# Mutating a minibinder against ribonuclease P protein

The target was the ribonuclease P protein component from Prosthecochloris.

Target sequence: MENSCRNTLRKDEILRGRKVVSELFDSGSSIKGEFLRIVFASLSLDGLSCRRGNTLVLFVVGKKNVPSAVDRNRIKRLMREAYRHEKCVAVNCAEHLGQHDGRALCIALIYTGRSRSKVQADRFRKEVRRLLEAVRQQIS

Starting binder sequence: PSQELIDGFETVLAVAEDPEELAEDVIFAGLRGMRRKSKSSEEKNLLDEFYKEFEAAGPSGYVSLLRKTLKQLQ

This is the structural model for those sequences.
Amino acid sequence: MENSCRNTLRKDEILRGRKVVSELFDSGSSIKGEFLRIVFASLSLDGLSCRRGNTLVLFVVGKKNVPSAVDRNRIKRLMREAYRHEKCVAVNCAEHLGQHDGRALCIALIYTGRSRSKVQADRFRKEVRRLLEAVRQQIS
Amino acid sequence: PSQELIDGFETVLAVAEDPEELAEDVIFAGLRGMRRKSKSSEEKNLLDEFYKEFEAAGPSGYVSLLRKTLKQLQ
């Protein structure tokens, strides 16, 4: 009741597959934030029946930007946790788009900050929310 | 060069650098998307020449070429 869109992030909510990820970067729109960038598109998923309001997300942290694997994993975790808490905004975006069976709002969140970021979880969450709200405004 | 072009190269570079999501098809898709969205024939020509150079460099040269080009545009 309180969390009408669950604050969880399951494996089947992770955007995977070279074809669909390629289509996202081919046709997607981009919005730049302070230390994150979001790429998004409404895409058809081949041969799949999708629940209404489907959203899929992937998280990108570049090796040059963040050379340490430990740091890349930490930043991906912070991004993942931030998205998980703000997922309702993404679900609202997908619902606003009037998704049909076999379509989903596909999202890439890309870290663009410094290699040794000391940015805390609350700032990641605020940035993700701001970017998702910007997506919603752009699709209106 | 437009900010949209610079943003596009930054996005493709981030993908090319990610060891978990690195896929040649995704990188090329990003470049095609940039070209299709460009409204300037000048930018389309720049992207066509970059694409030729990018293809010739091969996978081992993708990141360095993207970095070089982005530096030149800024």

All structures and binding changes described here were computed by a prediction model, not measured.

## 1. T11->S, D25->P and V26->A

The first design combined T11->S, D25->P and V26->A, and it was predicted to be a far looser binder than the starting sequence. Originally, T11 in the binder's first helix rested against target F25. In the second helix, D25 formed a salt bridge with target R18, while V26 lay against target V21, S22 and F25.

The model could not place the variant reliably. Proline tends to disrupt helices and cannot keep a salt bridge, which makes it a plausible culprit, but the mutations were not separated. The starting sequence remained the working design.

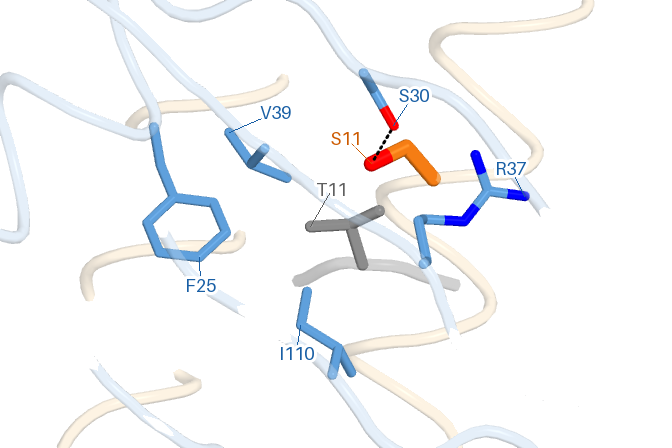
T11->S near target F25, R37 and I110, with the old side chain in gray, the new one in orange and target residues in blue. In every panel, a dashed line is a polar contact in that particular model; the text follows the consensus of the predictions, so the two can differ.

## 2. D18->F, R36->Q and K37->L

With D18->F, R36->Q and K37->L, the binder's predicted grip was far looser than before. All three original residues had hydrogen-bonded to the target's backbone: D18 in the first helix to target V61, and R36 and K37 in the second to target D26 and G28. R36 also paired with the charge of target D26.

No dependable bound structure emerged. Phenylalanine and leucine side chains cannot make those hydrogen bonds, and glutamine is uncharged, so several polar anchors probably went at once. The mutations were dropped.

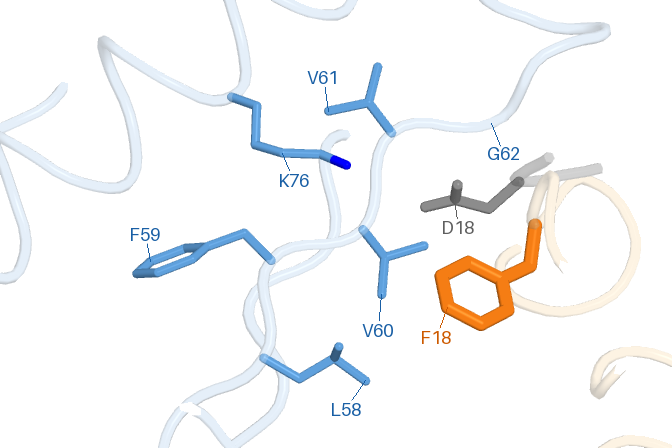
D18->F beside target residues L58 through G62 and K76.

## 3. A29->G

The A29->G variant seemed, in the prediction, to bind more strongly than the working design. Alanine in the second helix had pressed against target S22 and D26, whereas glycine only grazed those two and target F25. Elsewhere, binder V15 gained contact with target V60 and I110. Binder E10 lost its salt bridges to target K32 and R37, and E17 traded a backbone-to-backbone hydrogen bond with target K63 for packing against it.

Glycine usually costs a helix some stability, but removing a methyl group here may have let the binder settle better against the target's helix. A29->G entered the working design.

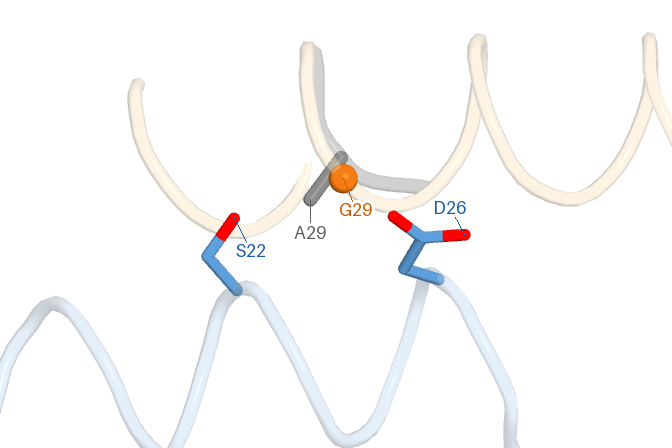
A29->G opposite target S22 and D26.

## 4. D7->Q and V26->W

The short version for D7->Q with V26->W: much worse predicted binding. Binder D7, in the first helix, had only brushed target R37, while V26 sat against target F25. The variant's placement was too uncertain to read new contacts from. Tryptophan may have been too bulky for the space between the binder and target helices, although losing the negative charge near target R37 could also have mattered. Neither mutation was kept.

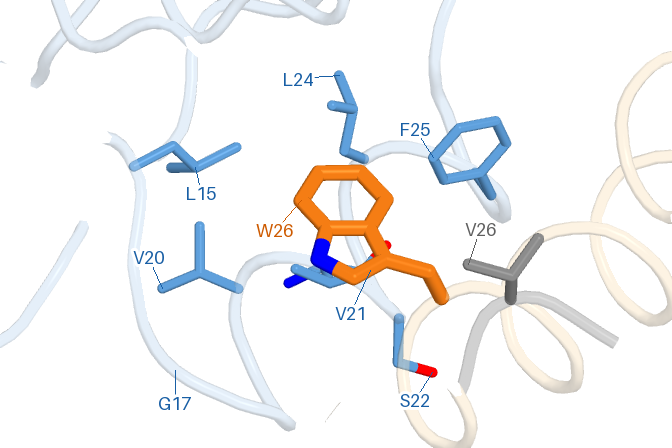
V26->W, with the variant laid onto the earlier design's pose, near target V21, S22 and F25.

## 5. L22->Y and V26->A

For the variant with L22->Y and V26->A, computed affinity improved greatly. Binder L22, in the second helix, had hardly reached target V21. Tyrosine lay against target R16, G17, R18 and V21 and hydrogen-bonded to the backbone of G17. The smaller A26 still met target F25. Among other shifts, binder D25 gained contact with target V21, while V15 lost target I110.

Tyrosine offers a broad ring for packing and a hydroxyl for exposed backbone, which seems well suited to this junction of loop and helix. It is the likelier source of the gain, though alanine may have helped the fit. Both mutations were carried forward.

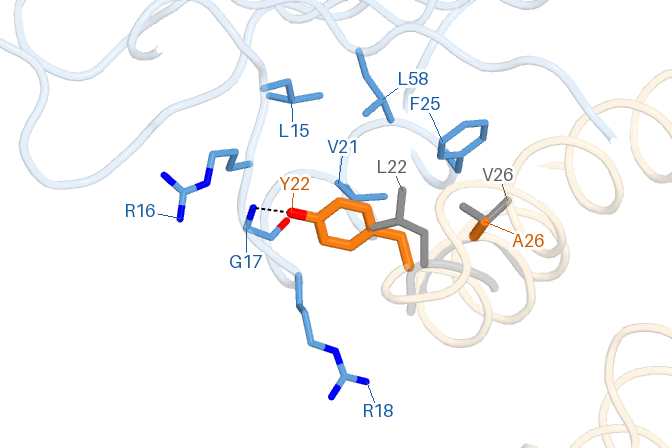
L22->Y and V26->A with target R16, G17, R18, V21 and F25.

## 6. E17->Q, P19->H and K68->S

This design brought together E17->Q, P19->H and K68->S, and it was predicted to be a tighter binder than the working design. Q17, late in the first helix, kept glutamate's hydrogen bonds to the backbone of target K63 and K64. In the following loop, P19 had made no lasting contact, but histidine leaned on target L58 and hydrogen-bonded to the backbone of target F59. Position 68, in the fourth helix, had no steady partner before or after.

Binder E10 also gained a salt bridge to target K64, and T11 met target I110. Histidine's new hold on a target strand is the most natural explanation, although it was not tested alone. All three mutations joined the working design.

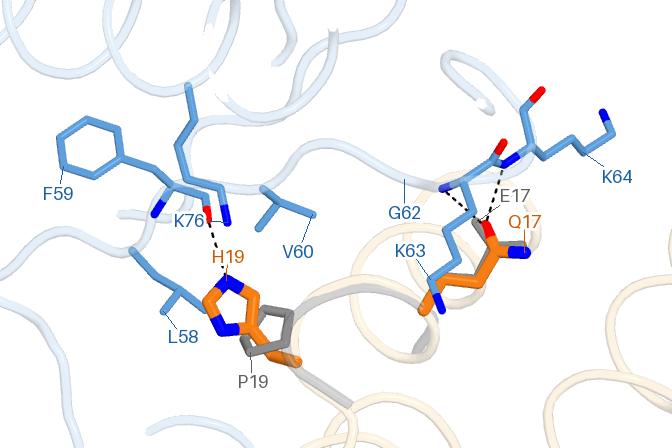
E17->Q and P19->H alongside target L58, F59, K63 and K64.

## 7. Q17->M

The Q17->M variant's modelled grip was no tighter or looser than before. Methionine stayed against target K63 but gave up glutamine's hydrogen bonds to the backbone of target K63 and K64. Those bonds apparently added little, or nonpolar contact with the lysine made up for them. The working design kept Q17.

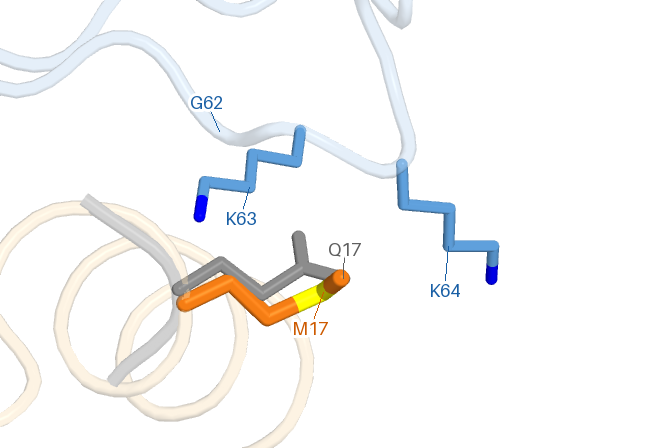
Q17->M next to target G62, K63 and K64.

## 8. G33->K

The model suggested that the G33->K variant bound about as strongly as the working design. Glycine in the second helix had skimmed target F25 and D26. Lysine settled against target D26 and hydrogen-bonded to the backbone of target G28, but binder K37 lost its own bond to that residue. Binder D7 and T11 also lost some packing. The gains and losses may have cancelled, and the mutation was not adopted.

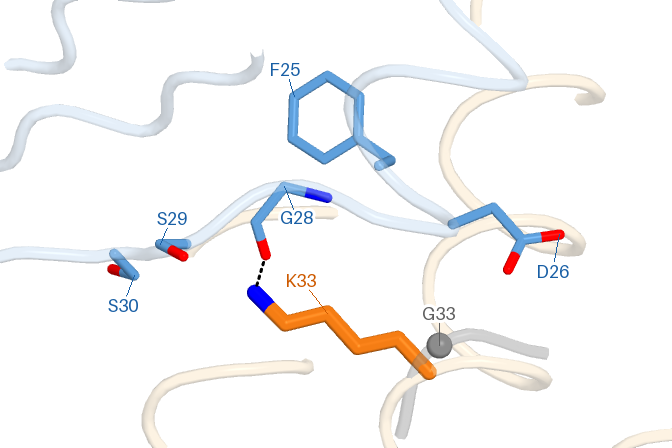
G33->K near target F25, D26 and G28.

## 9. A14->L, D25->Y and G29->I

In brief, A14->L with D25->Y and G29->I gave much worse expected binding. Binder A14 had lightly touched target V60, G62 and I110, and G29 faced target S22, F25 and D26. D25 had lain along that same target helix, forming a salt bridge with target R18.

The model found no convincing arrangement for the variant. All three mutations added bulk at the interface, so crowding is a reasonable guess, especially at position 29, where even alanine had fared worse than glycine. Losing aspartate's charge may have added to the cost. None was retained.

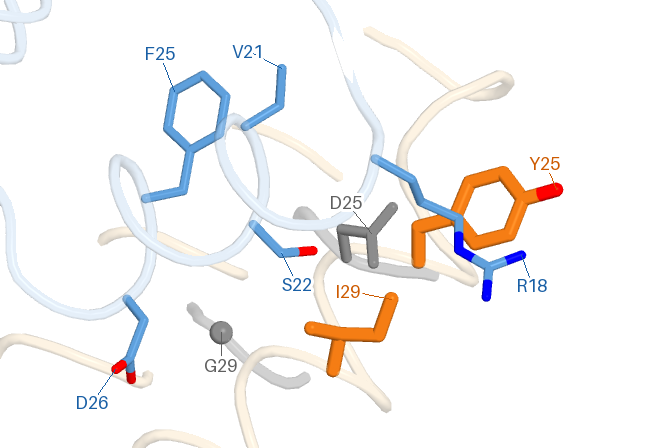
D25->Y and G29->I facing target R18, V21, S22, F25 and D26.

## 10. T11->V

For the T11->V variant, predicted affinity held steady. Threonine had contacted target I110, and the similarly sized valine contacted both I110 and target F25. Replacing a hydroxyl with a methyl suits such hydrophobic neighbors, yet the added contact brought no clear benefit. T11 stayed.

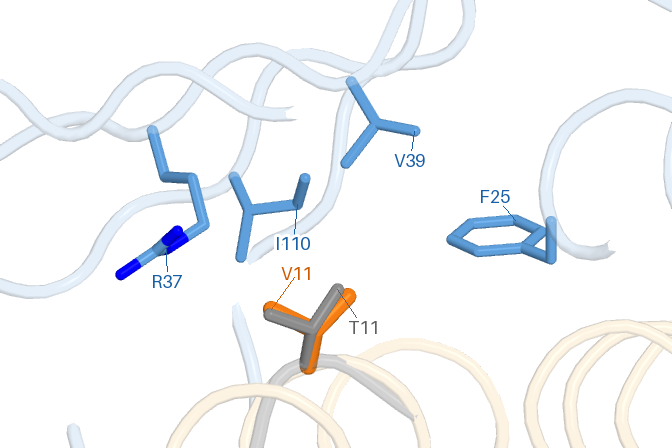
T11->V among target F25, R37, V39 and I110.

## 11. E24->R

Next came E24->R, which was computed to be about as tight a binder as the working design. Glutamate in the second helix had formed a salt bridge with target R18. Arginine found no stable partner, and binder D25 lost its bridge to R18 as well. These charge pairs therefore looked dispensable, perhaps because water competes well for surface charges. The working design was unchanged.

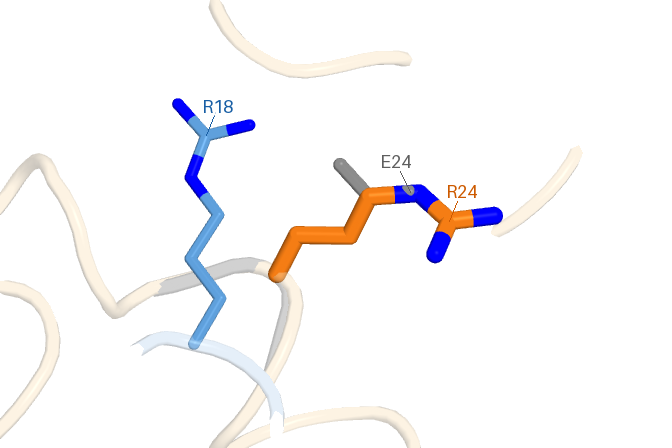
E24->R with target R18.

## 12. T11->Y and G29->K

With T11->Y and G29->K, the predicted grip was much looser than before. Binder T11 had sat against target I110, with G29 just grazing the target helix around S22 and D26. The variant had no trustworthy docked position. Either the large ring or the long lysine could have held the two surfaces apart, and both were discarded.

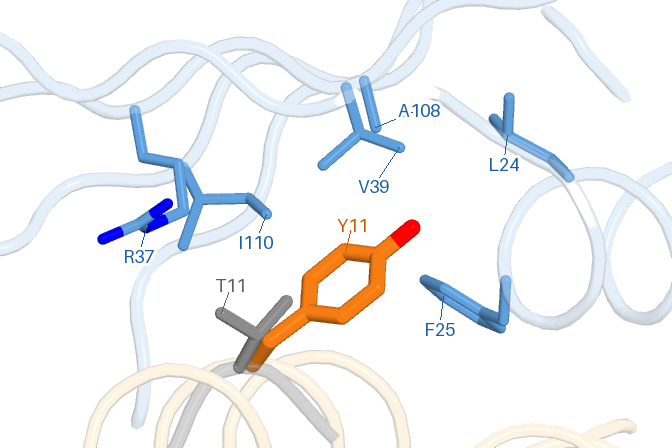
T11->Y near target F25, R37, V39 and I110.

## 13. D7->R and H19->L

The variant with D7->R and H19->L appeared in the model to bind far less strongly than the working design. Binder D7 had formed a salt bridge with target R37, whereas arginine only brushed that residue and target S30. Leucine at position 19 kept neither histidine's contact with target L58 nor its hydrogen bond to target F59.

The first helix also changed partners, with binder E10 switching from target K64 to R37, and T11 from target I110 to F25 and S30. Charge repulsion and the loss of the loop's anchor could each have contributed. The working design kept D7 and H19.

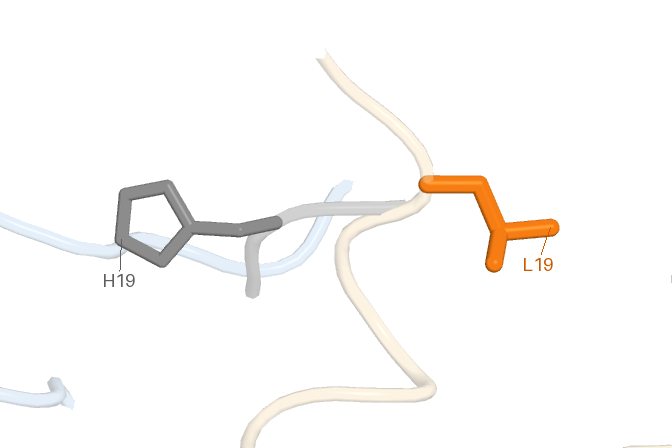
H19->L, with the old binder laid onto the new pose and no target residue close enough to draw.

## 14. Q17->Y and G30->M

The prediction for Q17->Y with G30->M, in short: likely no change in binding. Tyrosine replaced glutamine's hydrogen bonds with packing along target G62, K63 and K64, another sign that position 17 was permissive. Methionine at position 30, in the second helix, made only glancing contact with target F25 and D26, as glycine had. Binder T11 and V12 gained contact with target F25 without evident benefit. Neither mutation was carried forward.

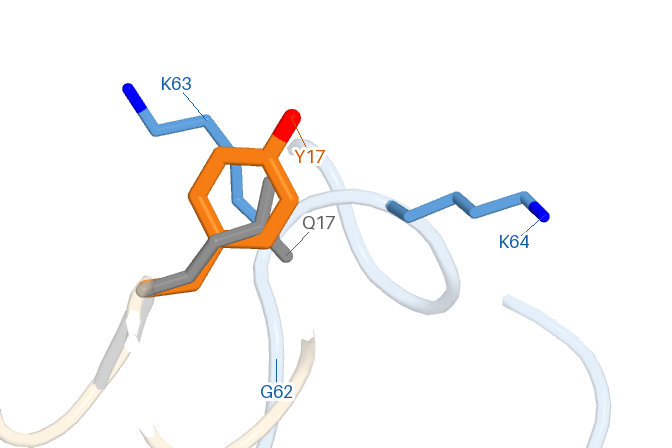
Q17->Y along target G62, K63 and K64.

## 15. Q17->D and G33->Y

For the variant with Q17->D and G33->Y, modelled affinity stayed about level. Aspartate preserved the hydrogen bonds to the backbone of target K63 and K64 and added contact with target G62. Tyrosine rested on target D26, which glycine had scarcely reached. Meanwhile binder E10 lost its salt bridge to target K64, and D7 and T11 lost packing. As with lysine at position 33, local gains may have been offset along the first helix. The working design stood.

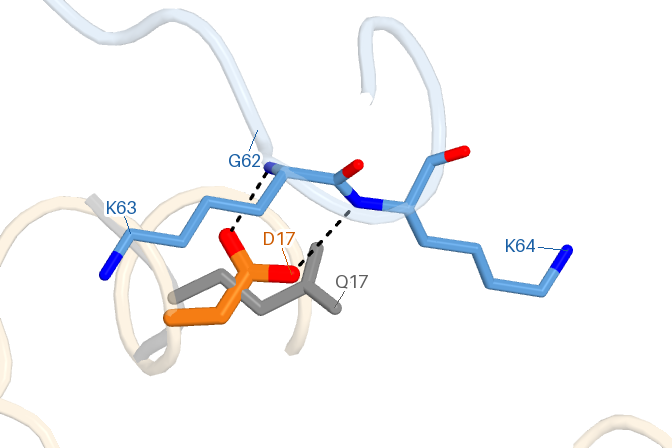
Q17->D beside target G62, K63 and K64.

## 16. T11->Y and Y22->S

This design paired T11->Y with Y22->S, and it was predicted to be a far looser binder than the working design. Binder T11 had touched target I110, while Y22 covered target G17, R18, V21 and L58 and hydrogen-bonded to the G17 backbone.

No reliable complex was predicted. Serine is probably too short to replace tyrosine's contacts, but T11->Y had also appeared in an earlier steep decline, so either mutation could be responsible. Both were rejected.

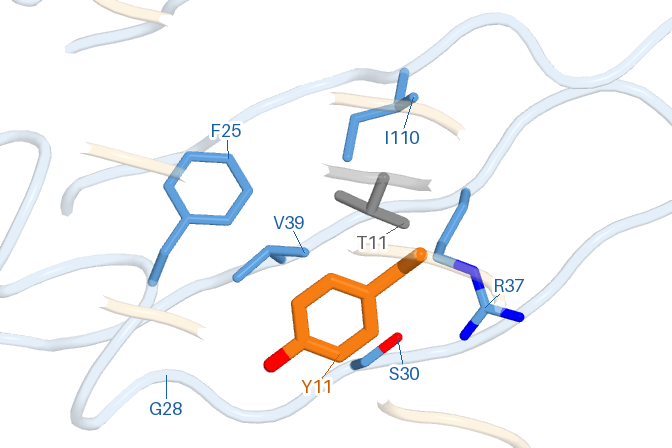
T11->Y with target F25, S30, R37 and I110.

## The overall best design

Design 6 was the best, carrying E17->Q, P19->H, L22->Y, V26->A, A29->G and K68->S. It was predicted to bind far better than the starting sequence, and its interface was modelled with confidence.

Final sequence: PSQELIDGFETVLAVAQDHEEYAEDAIFGGLRGMRRKSKSSEEKNLLDEFYKEFEAAGPSGYVSLLRSTLKQLQ

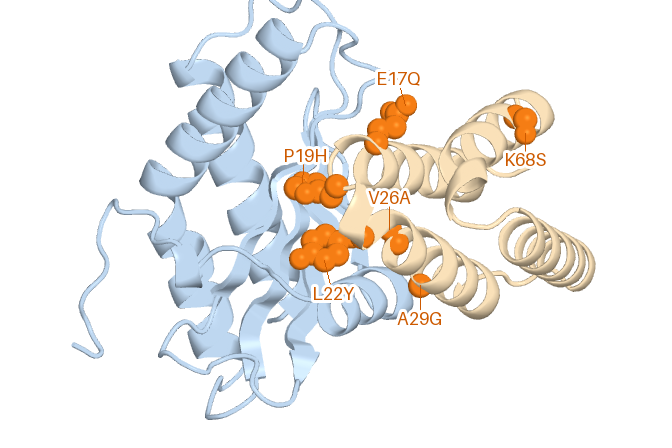
The whole final complex, with the target in pale blue, the binder in pale orange and side chains that differ from the start as orange spheres.

## What this target wants from a binder

The predictions favored side chains that both pack against the target and hydrogen-bond to its backbone: tyrosine at binder position 22, by target G17 through V21, and histidine at 19, by target L58 and F59. Each arrived alongside other mutations, so their individual importance is inferred. The predictions also supported keeping binder D18 by target V61 and K76, R36 and K37 by target D26 and G28, and an acidic residue at 7 by target R37, though these too were changed only in combinations.

Opposite the target helix carrying S22, F25 and D26, the model preferred small residues. Glycine at binder position 29 was the only improvement traced to a single mutation, and alanine served well at 26. Threonine or valine suited position 11. Position 17 accepted varied chemistry, and the changes tried at 24, 30 and 33 made little difference.

The predictions argued against bulk at binder positions 11, 14, 26 and 29, proline or tyrosine at 25, and removal of the anchors at 18, 19, 22, 36 and 37. Each featured in a combination with much weaker computed binding.